Researcher: The target is the HTH-type transcriptional regulator YybR: MDLPTPPQQPGTSADCRPISQMLGRIGDKWTIMTITMLLDGPKRFNELRRAIGGISQQMLTRTLRALENDGLVSRRVYPTIPPQVEYSLTTLGKSLAEPLTQLTAWVLQNIAEVERNRSKAADSSVD

The starting nanobody, numbered sequentially along the chain, is: QVQLQESGGGLVQAGGSLTLSCAVSGLTSDYFAIGWFRQAPGKEREFVAAISLSDGTTYYTDSVKGRFTISRDNAKNTVFLQMNSLKPEDTAVYYCAAEPRLGRPLSDREKLYPYWGQGTQVTVSS

Folding the sequences together gives this model.
């Protein structure tokens, strides 16, 4: 989602592109589900994959990499044989979970109305 | 509008029992958990117990395990906190709160609960 550019004052310009890109990343269902599953502590890759359900290995890898790049998830390698890798939320990542939880509550409260509206729109398009 | 209303607070002697109720209205599904938190005078609010409305899964803080029981009615409109073997340190304002639960474990973090009740006072005399 691109945020509208605010009215420009003389000699200034605002670029909302980084904000829009971040909103796009955190609006992804796999991102939201990954953050949610890490709320109760660190998890290994296959634990996350099983907990999320329906996510491919490639998609979870991509999601975790993006979250690491944004500083929302950290990766820890334990020096065992074989090495064990755990993922956990950073302090920044935990702070994001709060608004995501409120967004989830909104979806749960309104999904029935949204689905009714989508059915009406689909029926109109078929006409 | 989601609304949570606590009741059942009061004064009770140490070793006694009390049942708190949380009346829940306005939730459009059972994909929520209801949690109890408490705040003693001069202290930060702390988690007590939570229950999933959909499957009845429960979670308790260590200090209340074996003494407190959280439950829900069949209509999933009321959550109860049965408090047995009460101690003076259980004295607090008790709040119920609701959070969405989509496949993750129940949370003891108050910042993850978007909906809150007004609180009910529980006083345990020695």
């Amino acid at each position: 989602m691109d945020l509208p550019t605010p009215p420009q004052q003389p000699g200034t310009s605002a670029d909302c592109r980084p904000i829009s890109q971040m909103l796009g990343r955190i609006g992804d269902k796999w991102t939201i589900m990954t953050i949610t599953m890490l709320l109760d502590g660190p998890k290994r890759f296959n634990e996350l994959r099983r907990a999320i359900g329906g996510i491919s290995q490639q998609m979870l890898t991509r999601t975790l990499r993006a979250l690491e790049n944004d500083g929302l998830v950290s990766r820890r390698v334990y020096p065992t044989i074989p090495p064990q890798v755990e993922y956990s939320l950073t302090t920044l990542g935990k702070s994001l979970a709060e608004p995501l939880t409120q967004l989830t509550a909104w979806v749960l409260q309104n999904i029935a109305e949204v689905e009714r509206n989508r059915s009406k729109a689909a029926d109109s398009s078929v006409d | 509008q989601v609304q949570l209303q606590e009741s059942g607070g009061g004064l009770v002697q140490a070793g006694g029992s009390l049942t708190l109720s949380c009346a829940v209205s306005g939730l459009t599904s059972d994909y929520f958990a209801i949690g109890w938190f408490r705040q003693a005078p001069g202290k930060e609010r702390e988690f007590v117990a939570a229950i999933s409305l959909s499957d009845g899964t429960t979670y308790y803080t260590d200090s209340v395990k074996g003494r407190f029981t959280i439950s829900r009615d069949n209509a999933k409109n009321t959550v109860f906190l049965q408090m047995n073997s009460l101690k003076p340190e259980d004295t607090a304002v008790y709040y119920c709160a609701a959070e969405p639960r989509l496949g993750r474990p129940l949370s003891d973090r108050e910042k993850l609960y978007p909906y809150w009740g007004q609180g009910t006072q529980v006083t345990v005399s020695s």

Modeller: All structures and binding outcomes here are computer predictions, not measurements.

Researcher: What happens with D to T at position 108 and R to N at position 109, in the binder's CDR3?

Modeller: D108 has no stable contact, and R109 rests against the target's K94. The calculation is indifferent to the pair, so the starting design remains the template. Neither new residue settles against the target, which suggests the K94 contact is worth little.

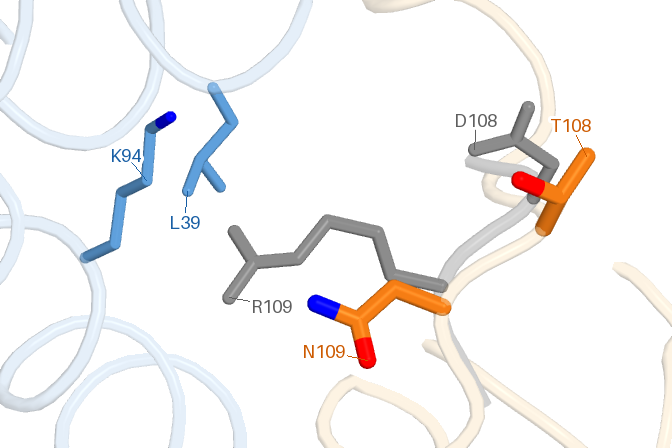
D to T at position 108 and R to N at position 109 near the target's L39 and K94, with old side chains gray, new ones orange and target residues blue. Each close-up shows one of several predicted models, with close polar atoms joined by dashes; only those that persist from model to model count as bonds in the text.

Researcher: And R to L at position 104 with P to I at position 114, also in CDR3?

Modeller: R104 lies against the target's T36 and L39, while P114 only grazes its T101, Q102 and A105. This design is favored and becomes the template. L104 nestles among the target's M33, T36, M37 and I52, and I114 packs against the residues proline grazed. The binder's L102 also reaches M33, and its P105 moves from D40 to M37 and A51. Better nonpolar packing is the likely reason, though the mutations' shares cannot be separated.

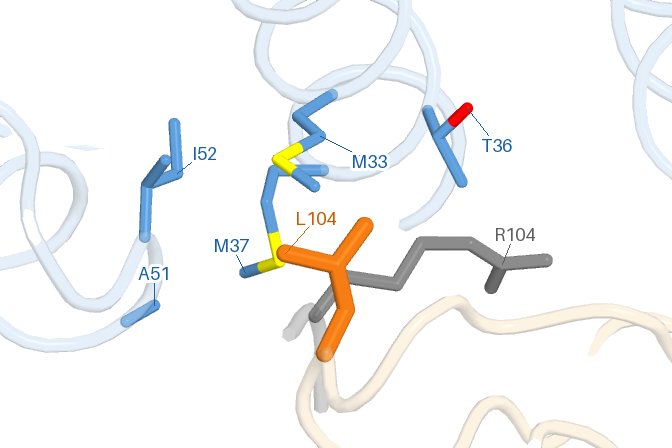
R to L at position 104 with the target's M33, T36, M37, A51 and I52.

Researcher: What about T to L at position 28, in CDR1?

Modeller: T28 hydrogen bonds to the target's Q109 and to the backbone of its L108 and Q109. The calculation favors leucine, which joins the template. L28 keeps a backbone hydrogen bond to Q109 and packs against it. The bonds from threonine's hydroxyl seem dispensable, perhaps because water can satisfy those groups equally well.

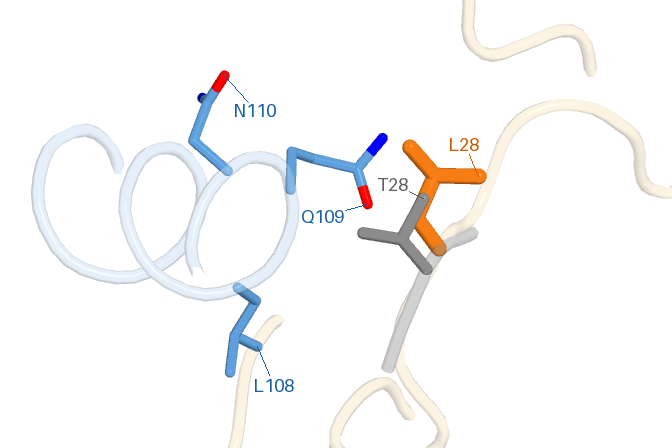
T to L at position 28 beside the target's L108, Q109 and N110.

Researcher: Next door, L to S at position 27?

Modeller: L27 only brushes the target's Q109. Serine is strongly disfavored, and no reliable binding pose emerges. So faint a contact does not explain that. Possibly a bulky hydrophobic residue here supports the shape of CDR1.

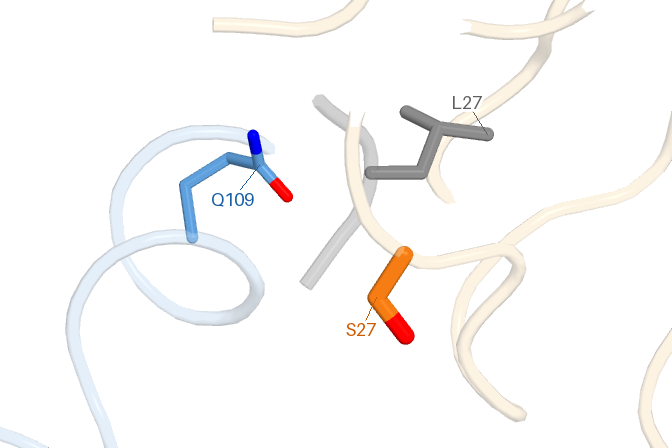
L to S at position 27, overlaid on the template's pose, with the target's Q109.

Researcher: How does Y to S at position 115 fare?

Modeller: Y115, at the end of CDR3, lightly touches the target's A105 and Q109. The calculation strongly disfavors the mutation and cannot place the binder with confidence. Again the contacts say little, but the ring may brace the binder's own loops.

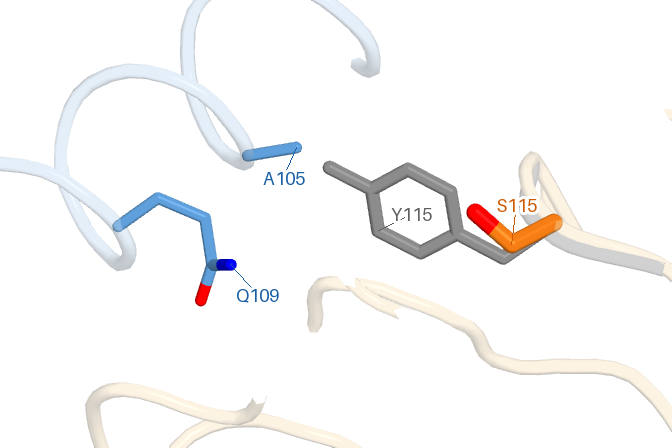
Y to S at position 115, overlaid on the template's pose, with the target's A105 and Q109.

Researcher: Suppose we take L to F at position 27.

Modeller: The template's leucine still just skims the target's Q109. Phenylalanine is neither favored nor disfavored, so leucine stays. F27 packs against Q109, and backbone hydrogen bonds to that residue pass from the binder's G26 and L28 to F27 and S29. This looks like an even trade, and it fits a need for hydrophobic bulk at 27.

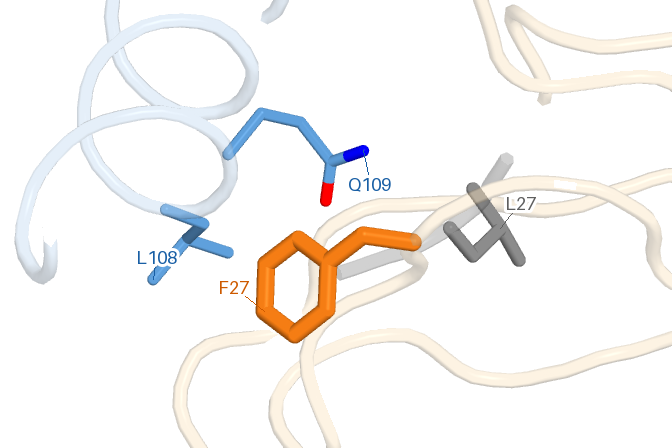
L to F at position 27 beside the target's L108 and Q109.

Researcher: What of L to S at position 27 together with F to A at position 32?

Modeller: L27 is at the margin of the contact, whereas F32 in CDR1 covers the target's A105, L108 and Q109. The pair is heavily disfavored, with no dependable pose. Removing the ring could leave a gap, but S27 alone has the same effect, so this says nothing separate about F32.

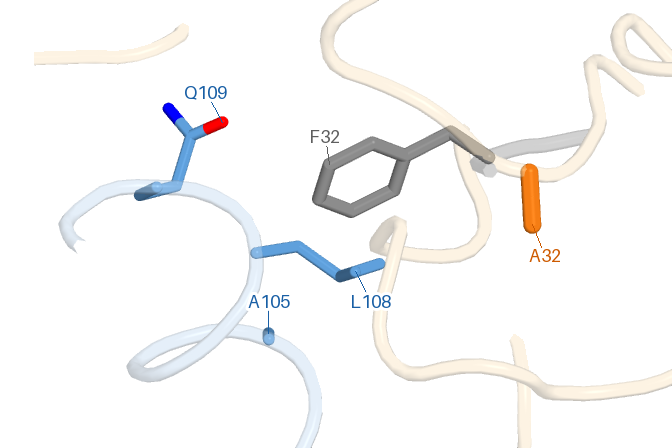
F to A at position 32, overlaid on the template's pose, with the target's A105, L108 and Q109.

Researcher: Back in CDR3, L to K at position 106?

Modeller: L106 makes only glancing contact with the target's D40. Lysine is disfavored by the calculation. K106 does form a salt bridge with D40, but the binder's R101 loses its own. The binder's L102 also leaves the target's L108, and its L104 leaves I52. The design appears to exchange one salt bridge for another while loosening its hydrophobic packing.

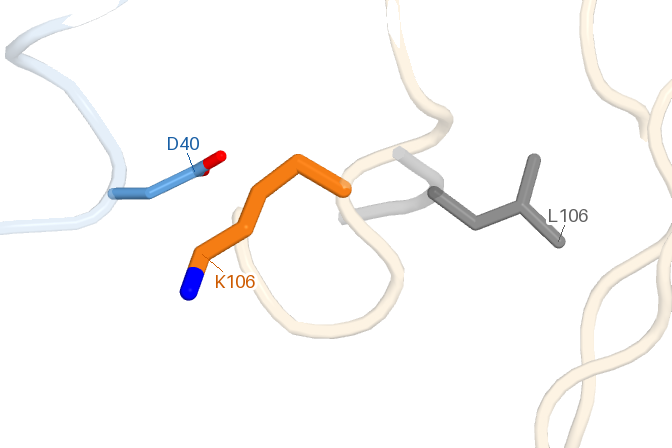
L to K at position 106 beside the target's D40.

Researcher: And L to V at position 104?

Modeller: L104 occupies the patch formed by the target's M33, T36, M37 and I52. Valine is disfavored. It reaches only T36, while the binder's L102 loses the target's M33 and L108, and R101 loses its salt bridge to D40. Valine is hydrophobic too, but probably too short for this site.

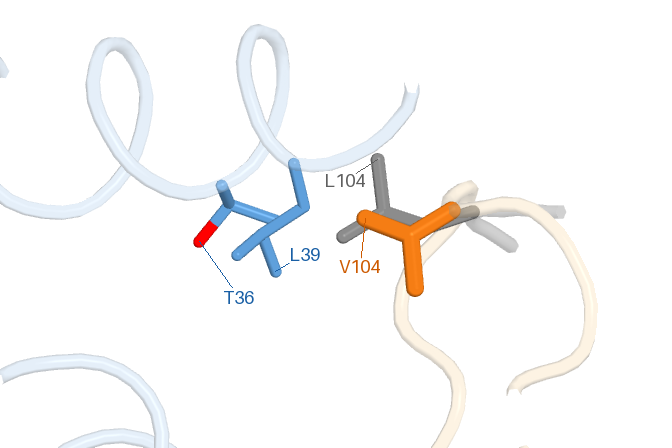
L to V at position 104 with the target's T36 and L39.

Researcher: What do P to E at position 105 and I to Y at position 114 do together?

Modeller: P105 sits against the target's M37 and A51, and I114 against its T101, Q102 and A105. The calculation disfavors this design by a wide margin and finds no convincing pose. Glutamate brings charge to a nonpolar spot and removes proline's rigidity, while tyrosine may crowd the helix. Either or both could be responsible.

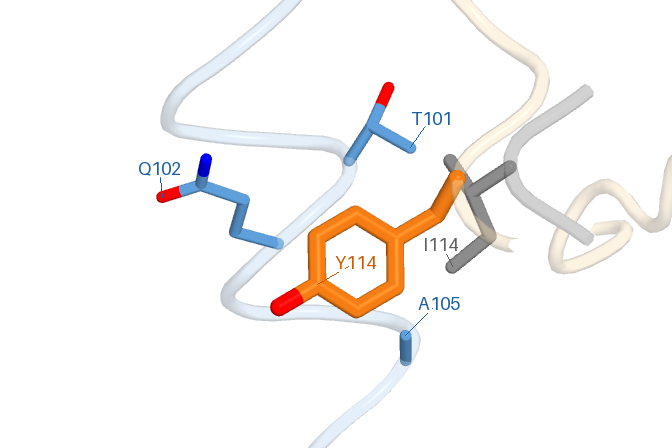
I to Y at position 114 with the target's T101, Q102 and A105.

Researcher: How about L to Y at position 104?

Modeller: The leucine being replaced touches the target's M33, T36, M37 and I52. Tyrosine is disfavored. It keeps T36 and M37 but misses M33 and I52. The binder's L102 and P105 lose M33 and M37 respectively, and the R101 salt bridge goes too. Taken with valine and the original arginine, this suggests the patch selects for shape as well as nonpolar character.

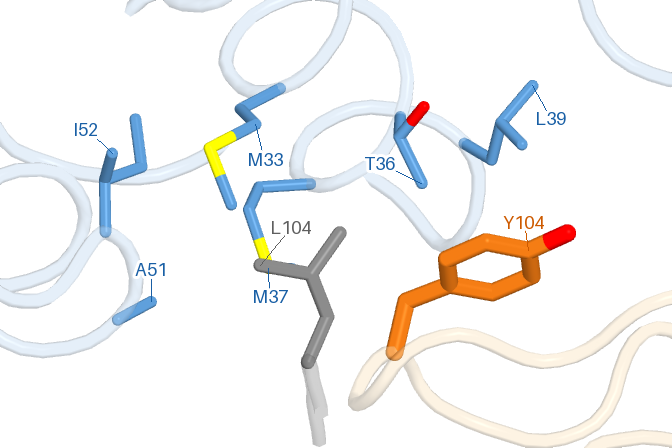
L to Y at position 104 with the target's M33, T36, M37, L39, A51 and I52.

Researcher: Now L to A at position 28 with L to K at position 112?

Modeller: L28 packs against the target's Q109 and bonds to it through the backbone, and L112 in CDR3 leans on the target's L39. The calculation has no real preference, so the template stands. A28 retains both kinds of contact. K112 lies along T36 and L39, hydrogen bonds to the T36 backbone and takes over the D40 salt bridge from the binder's R101. The binder's F32 loses the target's A105, so gains and losses may cancel.

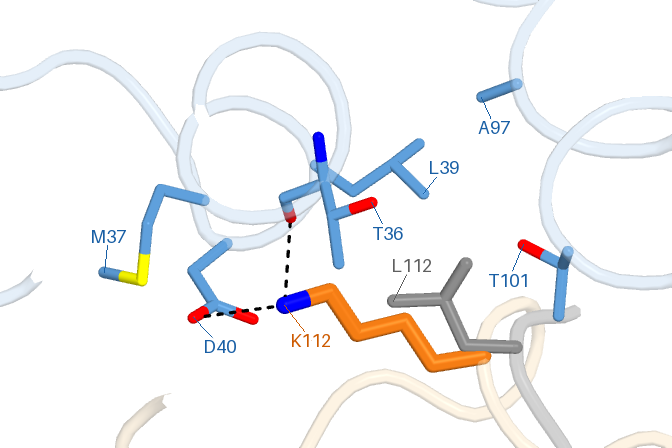
L to K at position 112 with the target's T36, M37, L39, D40, A97 and T101.

Researcher: What if D to T at position 108 and R to N at position 109 go into the current template?

Modeller: Here the binder's D108 sits close to the target's D40, a like charge. R109 touches D40 and hydrogen bonds to the backbone of the target's L39. This time the pair is favored and is carried forward. T108 lightly touches D40, N109 keeps the L39 bond, and the binder's L112 gains T36, although the R101 salt bridge is lost. Relief of charge repulsion is plausible, though neither mutation is isolated. The starting design shows no such close approach, which may explain why the pair makes no difference there.

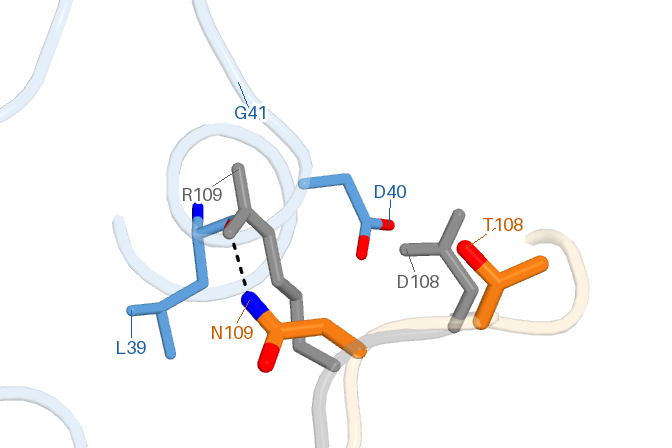
D to T at position 108 and R to N at position 109 with the target's L39, D40 and G41.

Researcher: And S to G at position 107?

Modeller: S107 hydrogen bonds to the target's D40. The calculation favors glycine, and this design becomes the template. G107 hardly contacts D40, but the binder's T108 now bonds to it through both side chain and backbone, and N109 through its backbone. Glycine's flexibility probably lets the loop turn these groups toward the carboxylate.

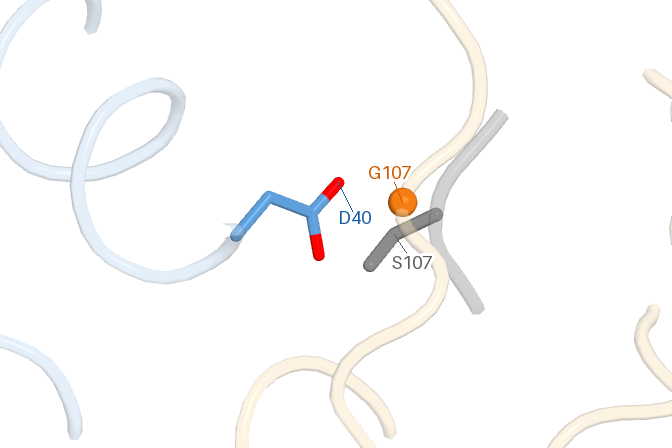
S to G at position 107 beside the target's D40.

Researcher: What about L to F at position 27 with Y to V at position 31?

Modeller: L27 grazes the target's Q109, and Y31 in CDR1 rests on its L108. The combination is strongly disfavored and yields no trustworthy pose. Since F27 alone is tolerated in an earlier template, suspicion falls on losing the tyrosine ring, though a joint effect is possible.

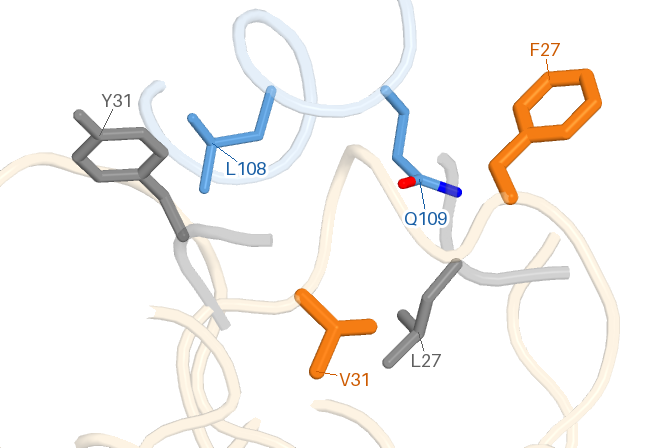
L to F at position 27 and Y to V at position 31, overlaid on the template's pose, with the target's L108 and Q109.

Researcher: Which design comes out best overall?

Modeller: The one carrying L28, L104, G107, T108, N109 and I114. It is strongly favored over the start, with a confidently predicted interface.

Its sequence is: QVQLQESGGGLVQAGGSLTLSCAVSGLLSDYFAIGWFRQAPGKEREFVAAISLSDGTTYYTDSVKGRFTISRDNAKNTVFLQMNSLKPEDTAVYYCAAEPRLGLPLGTNEKLYIYWGQGTQVTVSS

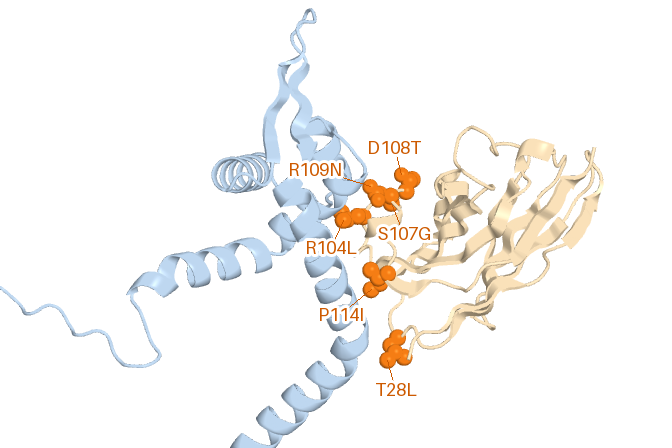
The whole final complex, with the target pale blue, the binder pale orange and side chains that differ from the start as orange spheres.

Researcher: What does this target want from a binder?

Modeller: The predictions favor nonpolar cover across its helices. Leucine at binder position 104 suits the target's M33, T36, M37 and I52, flanked by the binder's L102 and P105. The binder's P100 and I114 cover the helix around the target's T101 and A105. Further along, the binder's aromatic Y31 and F32 meet the target's L108, and the backbone of G26 and L28 bonds to Q109.

Around the target's L39 and D40, the predictions favor neutral hydrogen bonding from the binder's T108 and N109, following a flexible G107. They argue against an acidic residue beside D40, and against a new salt bridge that costs packing. They also disfavor valine or tyrosine at binder position 104, the pairing of E105 with Y114, and probably valine at 31. Finally, they favor keeping bulky side chains at binder positions 27 and 115, even though these scarcely touch the target.